Interviewer: A protein surface made of helices, loops and a little strand mixes polar groups that give up water reluctantly with aromatic rings that are better covered. How can a nanobody satisfy both on an archaeal Nmd3 N-terminal domain-containing protein?

The target sequence is: MIYTNSRSYEGILQIRPNNQEVLDYVKREIEKAGHVFITREIIKKFGIDLYLTNKYFLVQLGRRLKQRFPGTTTQSRTLYKTSRLTSRQVYRTTICFRLKENFE

The starting nanobody is: QVKLQESGGGLVQPGESLTLSCAVSVRDFSEATLGWYRQAPGKQREMVASILSSGGTFYLDSVKGRFTVSRDNTKNTVKLQMNSLKPEDTAIYYCNALARDSDYYGSYWGQGTQVTVSS

Folding the sequences together gives this model.
């Protein structure tokens, strides 16, 4: 079975605001984990969105971010589809990490 | 505890096939992302194939079309079918899983199995 690389994701990590130190940490953790791919990366002044292929690791990554940096996370899920073959609901997970404003 | 056990390595001639298998002991296999890395002597370990919990797959470019990763969620196994083997495929192949152990979701490795393709 083959997925298209740019649309094959299970969740989104949002980093607010845009912060290079946080992004570098996240990329190192993804590389160390293995088998996690970034399928889309959106970088703006207000923040960074990373589309990841593993929603369970995404949740763990949110916990690691709170341990490493001062900030908060929020979690949400969005129903993506219901499989016609298995009747299973498929969700996309979003973790938004908000770095504390006075962290420099 | 998450445990991984590989089997199926061996010595083959170019053009032949091998199937690697990995038994994964984990409480909830359905959450795991699994696959295979390999490491040849004097080289860095590289990811060969990954299979997501959803069944989606990713491959190293040099093995795409020759190797197929699959998972069996009832037997808690991941397999790598290796066709058209070449001498450059010679390496130790490691099963690897991103999986849950209690409150931790992280990376676990098998011991590796040697694949040797004679030149």
């Amino acid at each position: 079975m083959i997925y298209t690389n740019s649309r094959s994701y299970e969740g989104i990590l949002q980093i607010r605001p845009n912060n290079q130190e946080v992004l570098d940490y996240v990329k190192r953790e993804i590389e160390k984990a293995g088998h996690v791919f970034i399928t889309r990366e959106i970088i703006k002044k207000f923040g960074i969105d990373l589309y990841l292929t593993n929603k369970y690791f995404l949740v763990q990554l949110g916990r690691r971010l709170k341990q490493r940096f001062p900030g908060t996370t929020t979690q949400s899920r969005t129903l993506y589809k219901t499989s016609r073959l298995t009747s299973r609901q498929v969700y996309r997970t979003t973790i938004c990490f908000r770095l504390k404003e006075n962290f420099e | 505890q998450v445990k991984l056990q590989e089997s199926g390595g061996g010595l083959v001639q170019p053009g032949e096939s091998l199937t690697l298998s990995c038994a994964v002991s984990v409480r909830d296999f359905s959450e795991a992302t699994l696959g295979w890395y390999r490491q040849a002597p004097g080289k860095q370990r590289e990811m060969v194939a990954s299979i997501l919990s959803s069944g989606g797959t990713f491959y190293l470019d040099s093995v795409k079309g020759r190797f197929t990763v699959s998972r069996d969620n009832t037997k808690n196994t991941v397999k790598l079918q290796m066709n058209s083997l070449k001498p450059e495929d010679t390496a130790i192949y490691y099963c690897n899983a991103l999986a849950r152990d209690s409150d931790y979701y992280g990376s676990y490795w098998g011991q590796g199995t040697q694949v040797t393709v004679s030149s």

Designer: It has to match both shape and hydrogen bonding. All the structures and outcomes here come from a computational model and remain unverified by experiment. Numbering runs sequentially along each chain, with no antibody scheme. Each step is compared with the parent sequence, meaning the best design up to that point.

Interviewer: Start with T57W, in the binder's CDR2.

Designer: It is predicted to be very harmful. T57 has no lasting contact with the target, yet with tryptophan the model cannot settle on a binding arrangement. Lost contacts don't explain this, though the large ring may crowd the target's N-terminus.

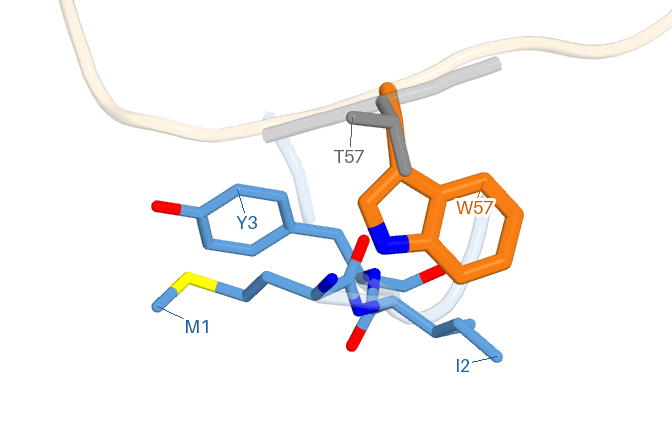
T57W overlaid on the parent pose near target M1, I2 and Y3, with the old side chain gray, the new one orange and the target blue. Here and below, any dashes link polar atoms that lie close in one sampled model; the description keeps to bonds found in a majority of the models.

Interviewer: What about G55L, in the same loop?

Designer: That is predicted to be harmless, with no real gain. Neither glycine nor leucine makes steady contact, so the added side chain probably has nothing to bury itself against. The parent sequence stays.

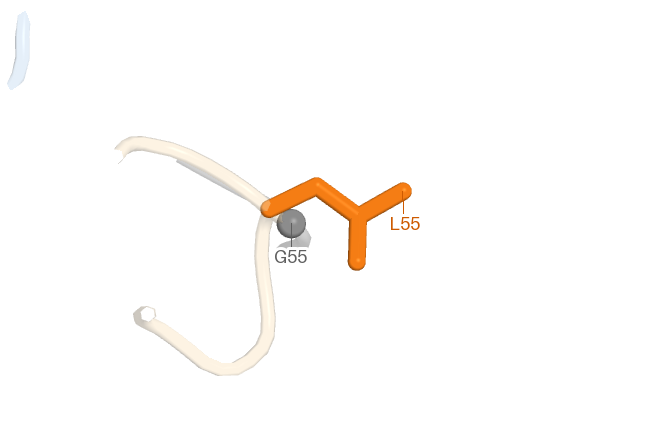
G55L, with no target residue close enough to draw.

Interviewer: And S54K in CDR2 with Y105N in CDR3?

Designer: The pair is predicted to bind far more weakly. Binder S54 only grazes target E10, but Y105 hydrogen-bonds to target N54, lies against N54, Y56 and F57, and makes a backbone hydrogen bond with Q60. No reliable complex emerges afterward. Losing the ring is a plausible cause, although the two substitutions aren't separated.

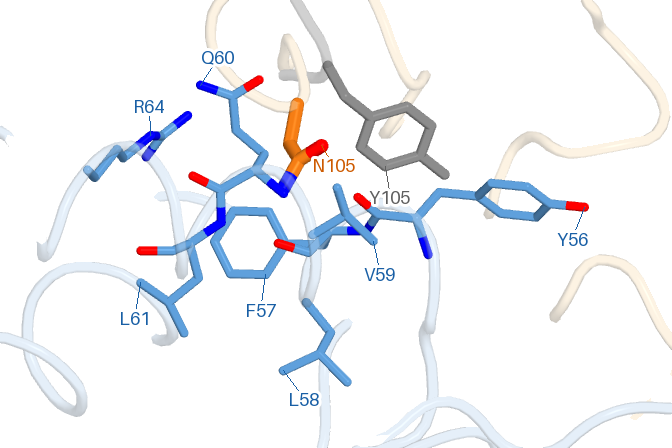
Y105N overlaid on the parent pose, near target Y56, F57, Q60 and R64.

Interviewer: Suppose S54F comes with N96Q, in CDR3.

Designer: Together they are predicted to be very harmful, leaving the docking uncertain. Binder N96 touches and hydrogen-bonds to target H35, and glutamine's extra carbon could push the amide out of reach. Phenylalanine also adds bulk where serine only brushes target E10, so either could be responsible.

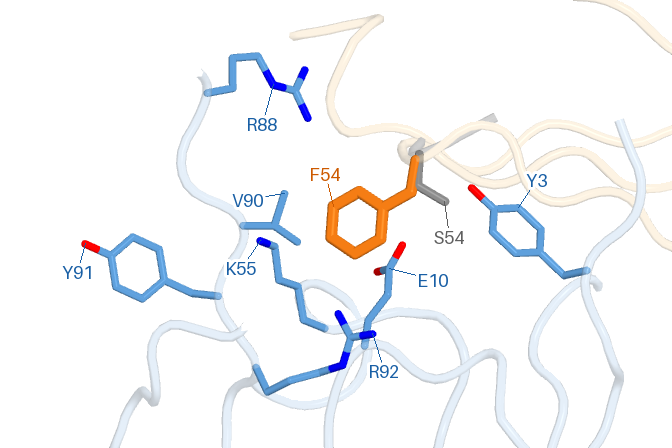
S54F overlaid on the parent pose, near target Y3, E10, K55 and R92.

Interviewer: How do D103G and Y104L fare in CDR3?

Designer: This variant is predicted to bind much more weakly. Binder D103 has a backbone hydrogen bond with target R63, while Y104 skims Q60 and R64. The model finds no convincing placement for the variant. Glycine's flexibility and the lost ring might unsettle the loop, but that is an inference.

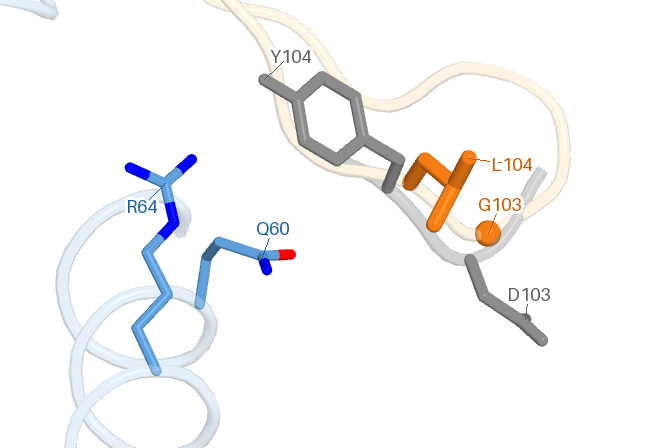
D103G and Y104L overlaid on the parent pose, with target Q60 and R64.

Interviewer: Take Y105K with S107Y, also in CDR3.

Designer: They are predicted to be severely harmful, with no dependable binding mode. Lysine puts a flexible, charged chain where the binder's ring meets target Y56 and F57. Tyrosine replaces a small serine that nestles against target A33 and hydrogen-bonds to its backbone. Both look like poor matches, and I can't divide the blame.

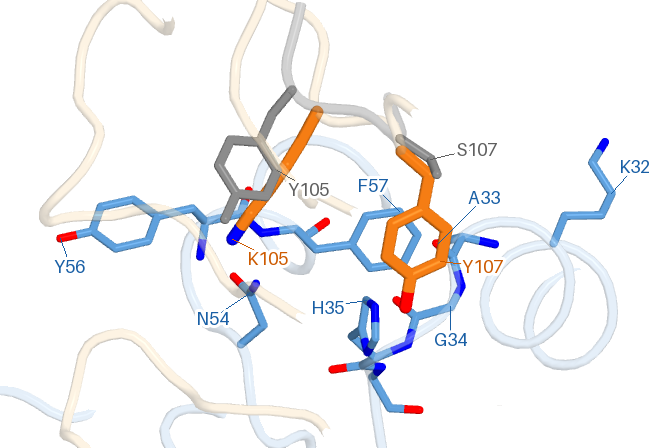
Y105K and S107Y overlaid on the parent pose, near target A33, N54, Y56 and F57.

Interviewer: What does E31A do in CDR1?

Designer: It is predicted to weaken binding greatly. Binder E31 rests against target Y56, and with alanine the complex is no longer well defined. The longer side chain may be needed to cover that ring, though one contact hardly explains so large an effect.

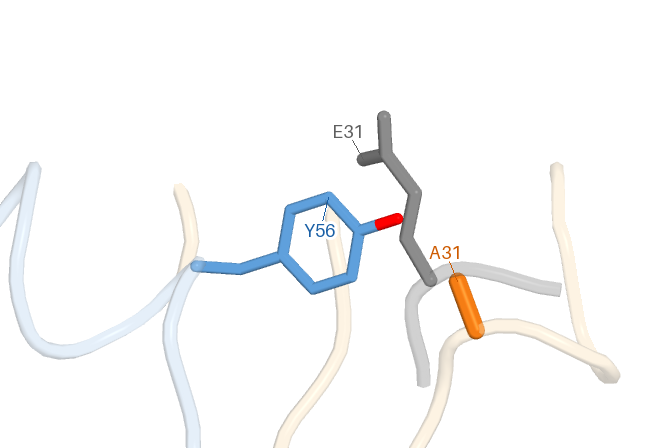
E31A beside target Y56.

Interviewer: And Y105W, by itself?

Designer: That too is predicted to be very harmful, and the model loses its confidence in the pose. Tryptophan is aromatic, but it is larger and places its hydrogen-bond donor differently. The site formed by target N54, Y56 and F57 seems to suit tyrosine's particular shape and hydroxyl.

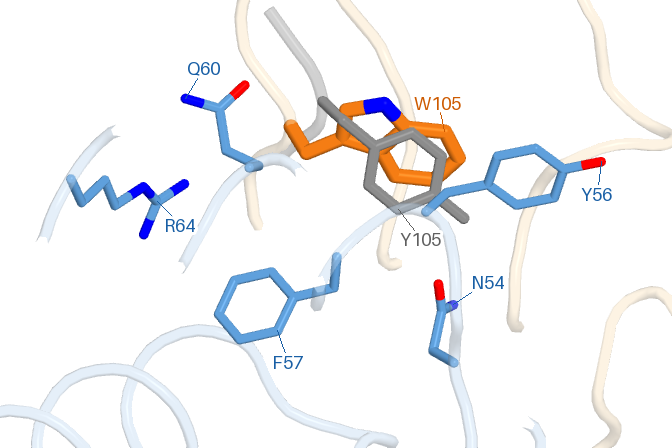
Y105W among target N54, Y56, F57, Q60 and R64.

Interviewer: Consider D103L.

Designer: The variant is predicted to bind far more weakly, and its position on the target is unresolved. A backbone hydrogen bond like the one with target R63 needn't depend on the side chain, so the contact alone doesn't explain this. Aspartate may shape the loop, or its charge may suit the nearby target arginines.

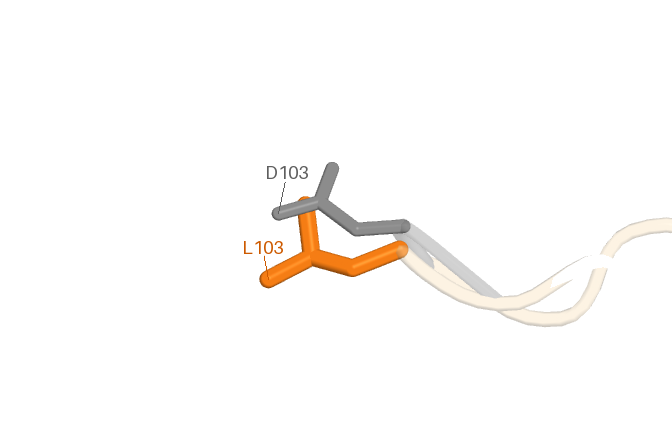
D103L overlaid on the parent pose, with no target residue close enough to draw.

Interviewer: What happens with S107T?

Designer: It is predicted to bind more tightly, and becomes the parent sequence. Threonine keeps both the contact with target A33 and the hydrogen bond to its backbone. Elsewhere, binder F58 gains a contact with target Y3. The added methyl may steady the hydroxyl, although the local contacts show no clear reason for the gain.

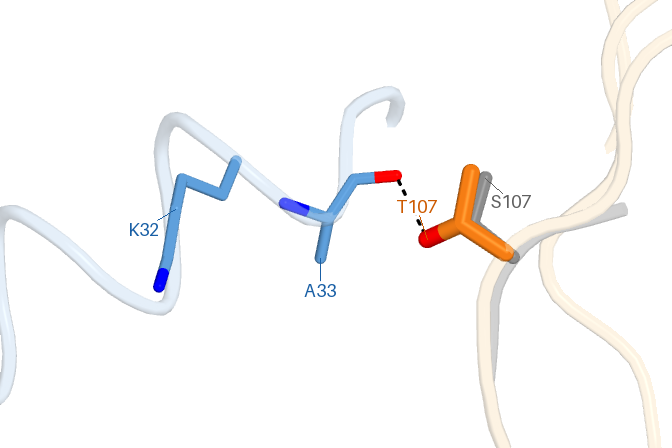
S107T beside target K32 and A33.

Interviewer: Now F58Y and Y59F, in CDR2.

Designer: The pair is predicted to be helpful, and both are carried forward. Binder F58 lies against target Y3 and F37, whereas Y58 meets T4 and F37 and hydrogen-bonds to the backbone of S6. Position 59 stays marginal, shifting from target M1 toward I2 and Y3. The new hydroxyl at 58 is an appealing explanation, but it isn't tested alone.

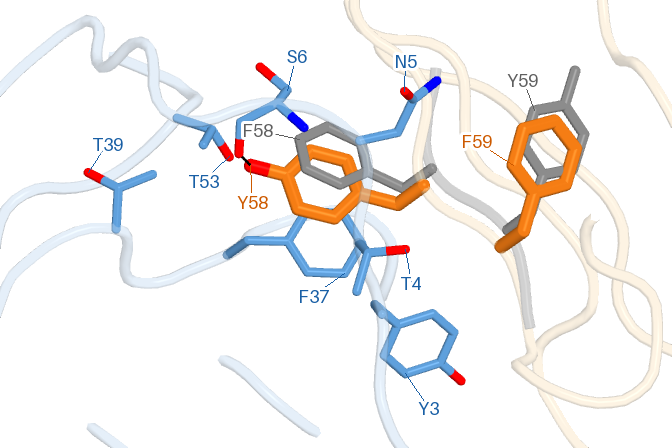
F58Y and Y59F near target Y3, T4, S6 and F37.

Interviewer: What about T33S, in CDR1?

Designer: With serine the nanobody is predicted to bind more tightly, so this substitution joins the parent sequence. Position 33 keeps its contact with target H35 but loses its hydrogen bond to target N54. Binder L52 now reaches H35, while framework Y37 no longer does. Removing a methyl may let the binder settle differently around the histidine, at a gain that outweighs the lost bond.

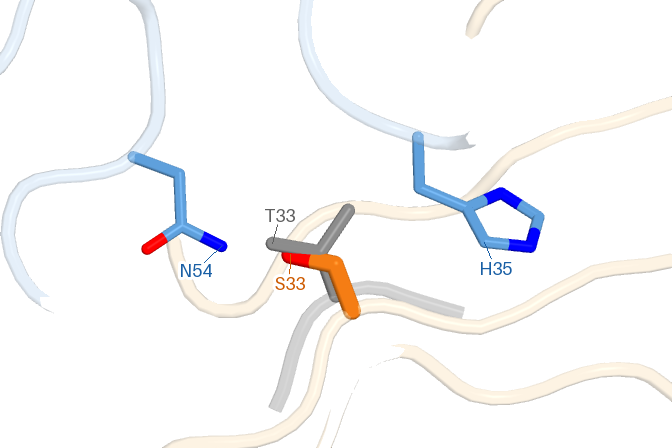
T33S with target H35 and N54.

Interviewer: Try S50T in CDR2 with L98I in CDR3.

Designer: They are predicted to be very harmful, and no trustworthy pose remains. Binder S50 hydrogen-bonds to target H35 and touches both H35 and F37, while L98 now sits against target A33 and F57. Each substitution introduces a branch next to the backbone, which could crowd a close fit.

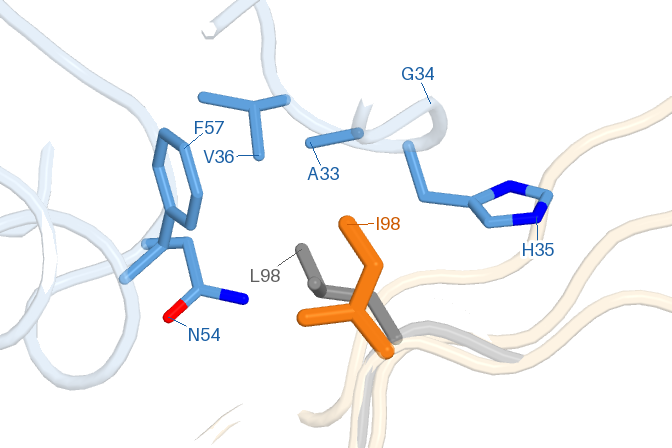
L98I overlaid on the parent pose, near target A33, H35 and F57.

Interviewer: And L98I alone?

Designer: It is also predicted to bind much more weakly, again without a settled complex. Isoleucine has leucine's size and greasiness, so the fit against target A33 and F57 apparently depends on where the chain branches. This substitution is enough to account for the previous step, which leaves the effect of S50T unknown.

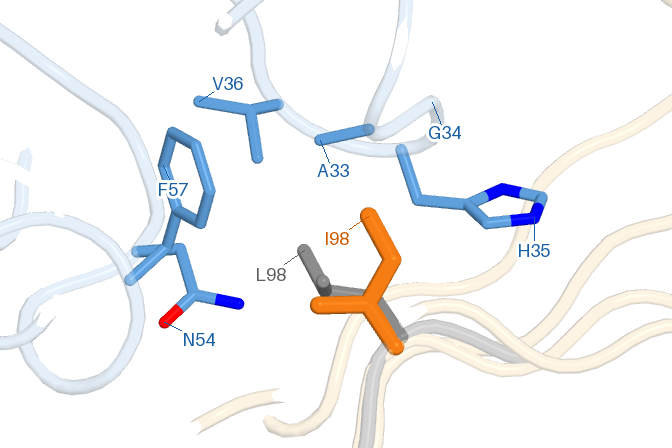
L98I alone, overlaid on the parent pose near target A33, H35, N54 and F57.

Interviewer: What does Y58S do?

Designer: It is predicted to be highly harmful, with the binder's placement left in doubt. Y58 in the current parent sequence covers target T4 and F37. Serine retains a hydroxyl but is probably too short to reach either, suggesting that the ring's broad surface matters.

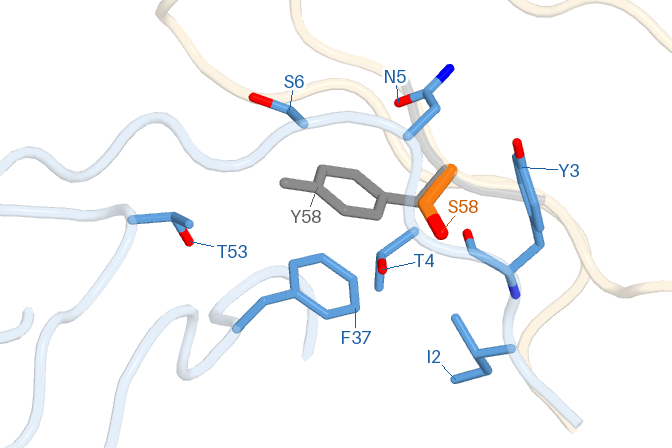
Y58S overlaid on the parent pose, near target T4, S6 and F37.

Interviewer: And L52S with Y58R, both in CDR2?

Designer: This variant is predicted to bind more weakly, by a clear but not drastic margin. Binder L52 touches target H35, F37 and T53, while serine merely grazes E10. R58 keeps F37, perhaps through its long side chain, but loses T4.

The neighbors shift as well. Binder S33 gains a hydrogen bond to target H35, and binder Y37 touches H35 and bonds to its backbone. However, binder S50 loses its bond to H35 and its contact with F37, and framework M47 leaves target G34. The new polar contacts seem not to repay these losses, though neither substitution is isolated.

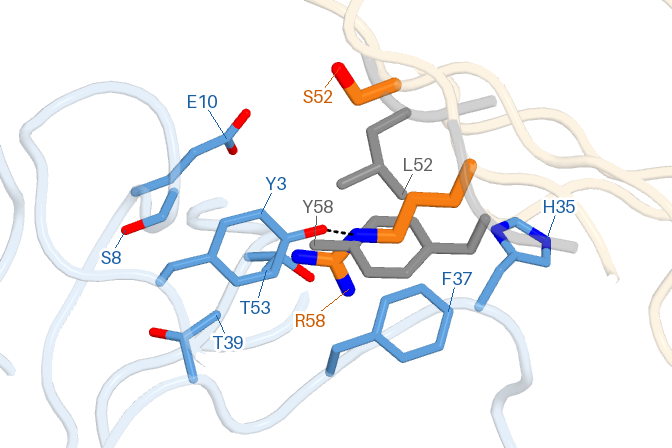
L52S and Y58R near target E10, H35, F37 and T53.

Interviewer: How about N96Y?

Designer: A very harmful effect is predicted, and the model cannot place the binder with assurance. N96 now makes both side-chain and backbone hydrogen bonds with target H35. Tyrosine probably cannot fit where that short amide does, a reading consistent with the earlier variant carrying the longer glutamine.

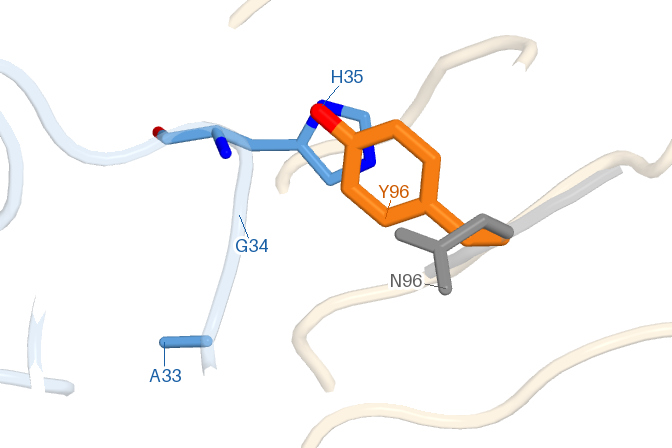
N96Y overlaid on the parent pose, with target A33, G34 and H35.

Interviewer: And L52Y?

Designer: It is predicted to bind far more weakly, with no clear docking solution. Leucine fits among target H35, F37 and T53, where a rigid ring may be too large. Along with the serine variant, this suggests a preference for a medium-sized hydrophobic side chain.

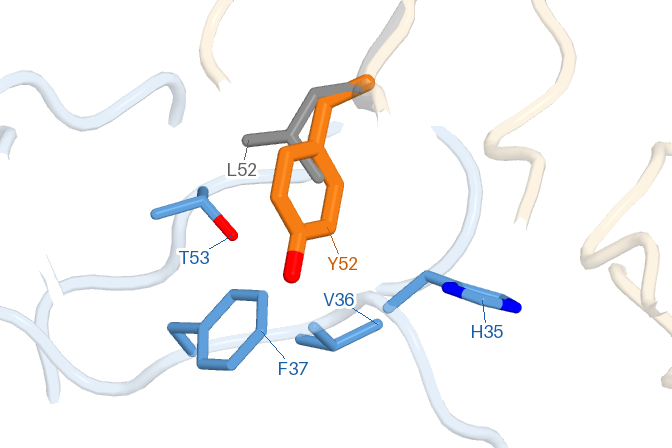
L52Y overlaid on the parent pose, with target H35, V36, F37 and T53.

Interviewer: What of L34F in CDR1 with S50E in CDR2?

Designer: The combination is predicted to be very harmful and yields no credible complex. Binder L34 has only a glancing contact with target H35, so phenylalanine might act by disturbing the nanobody itself. Glutamate puts length and charge where S50 fits against target H35 and F37. Either could be the cause.

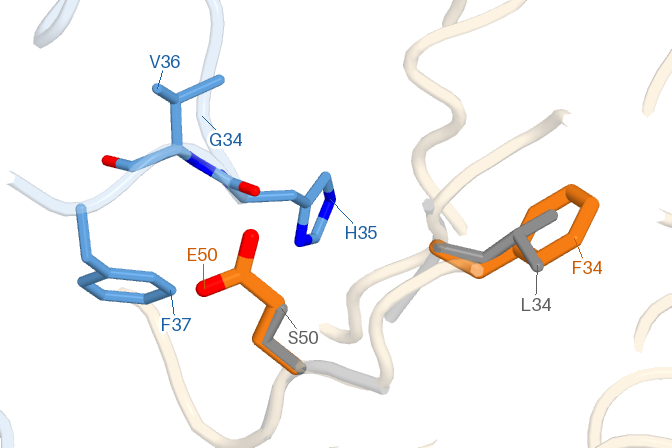
L34F and S50E overlaid on the parent pose, near target G34, H35, V36 and F37.

Interviewer: Which design comes out best overall?

Designer: The one carrying T33S, F58Y, Y59F and S107T. It is predicted to bind far more tightly than the starting nanobody, although its interface is modelled with only moderate confidence.

Its sequence is: QVKLQESGGGLVQPGESLTLSCAVSVRDFSEASLGWYRQAPGKQREMVASILSSGGTYFLDSVKGRFTVSRDNTKNTVKLQMNSLKPEDTAIYYCNALARDSDYYGTYWGQGTQVTVSS

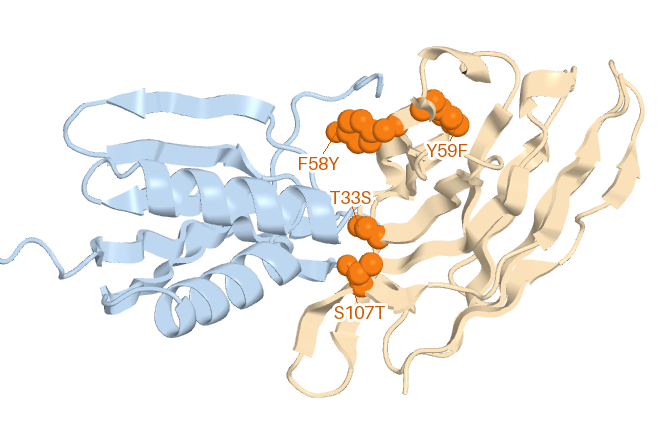
The whole final complex, with the target pale blue, the binder pale orange and the side chains that differ from the start as orange spheres.

Interviewer: So what does this target want from a binder?

Designer: The predictions favor a close fit around target H35, with small polar residues at binder positions 33, 50 and 96 and hydrophobic support from M47 and L52. Those two also cover target F37, together with an aromatic ring at 58, which is tyrosine in the best design.

On the helical side, they favor tyrosine at binder 105 against target N54, Y56 and F57, and leucine at 98 against A33 and F57. Threonine at 107 supplies a hydroxyl for the backbone of target A33. Binder E31 is best kept beside target Y56, and D103 near R63.

They argue against bulky rings at binder 52, 57 and 96, against shortening 31 or 58, and against a greasy residue at 103. Even similar side chains can be poor replacements, as with isoleucine at 98 and tryptophan at 105. The predicted gains come from adding or removing a methyl or hydroxyl while the main packing surfaces stay in place.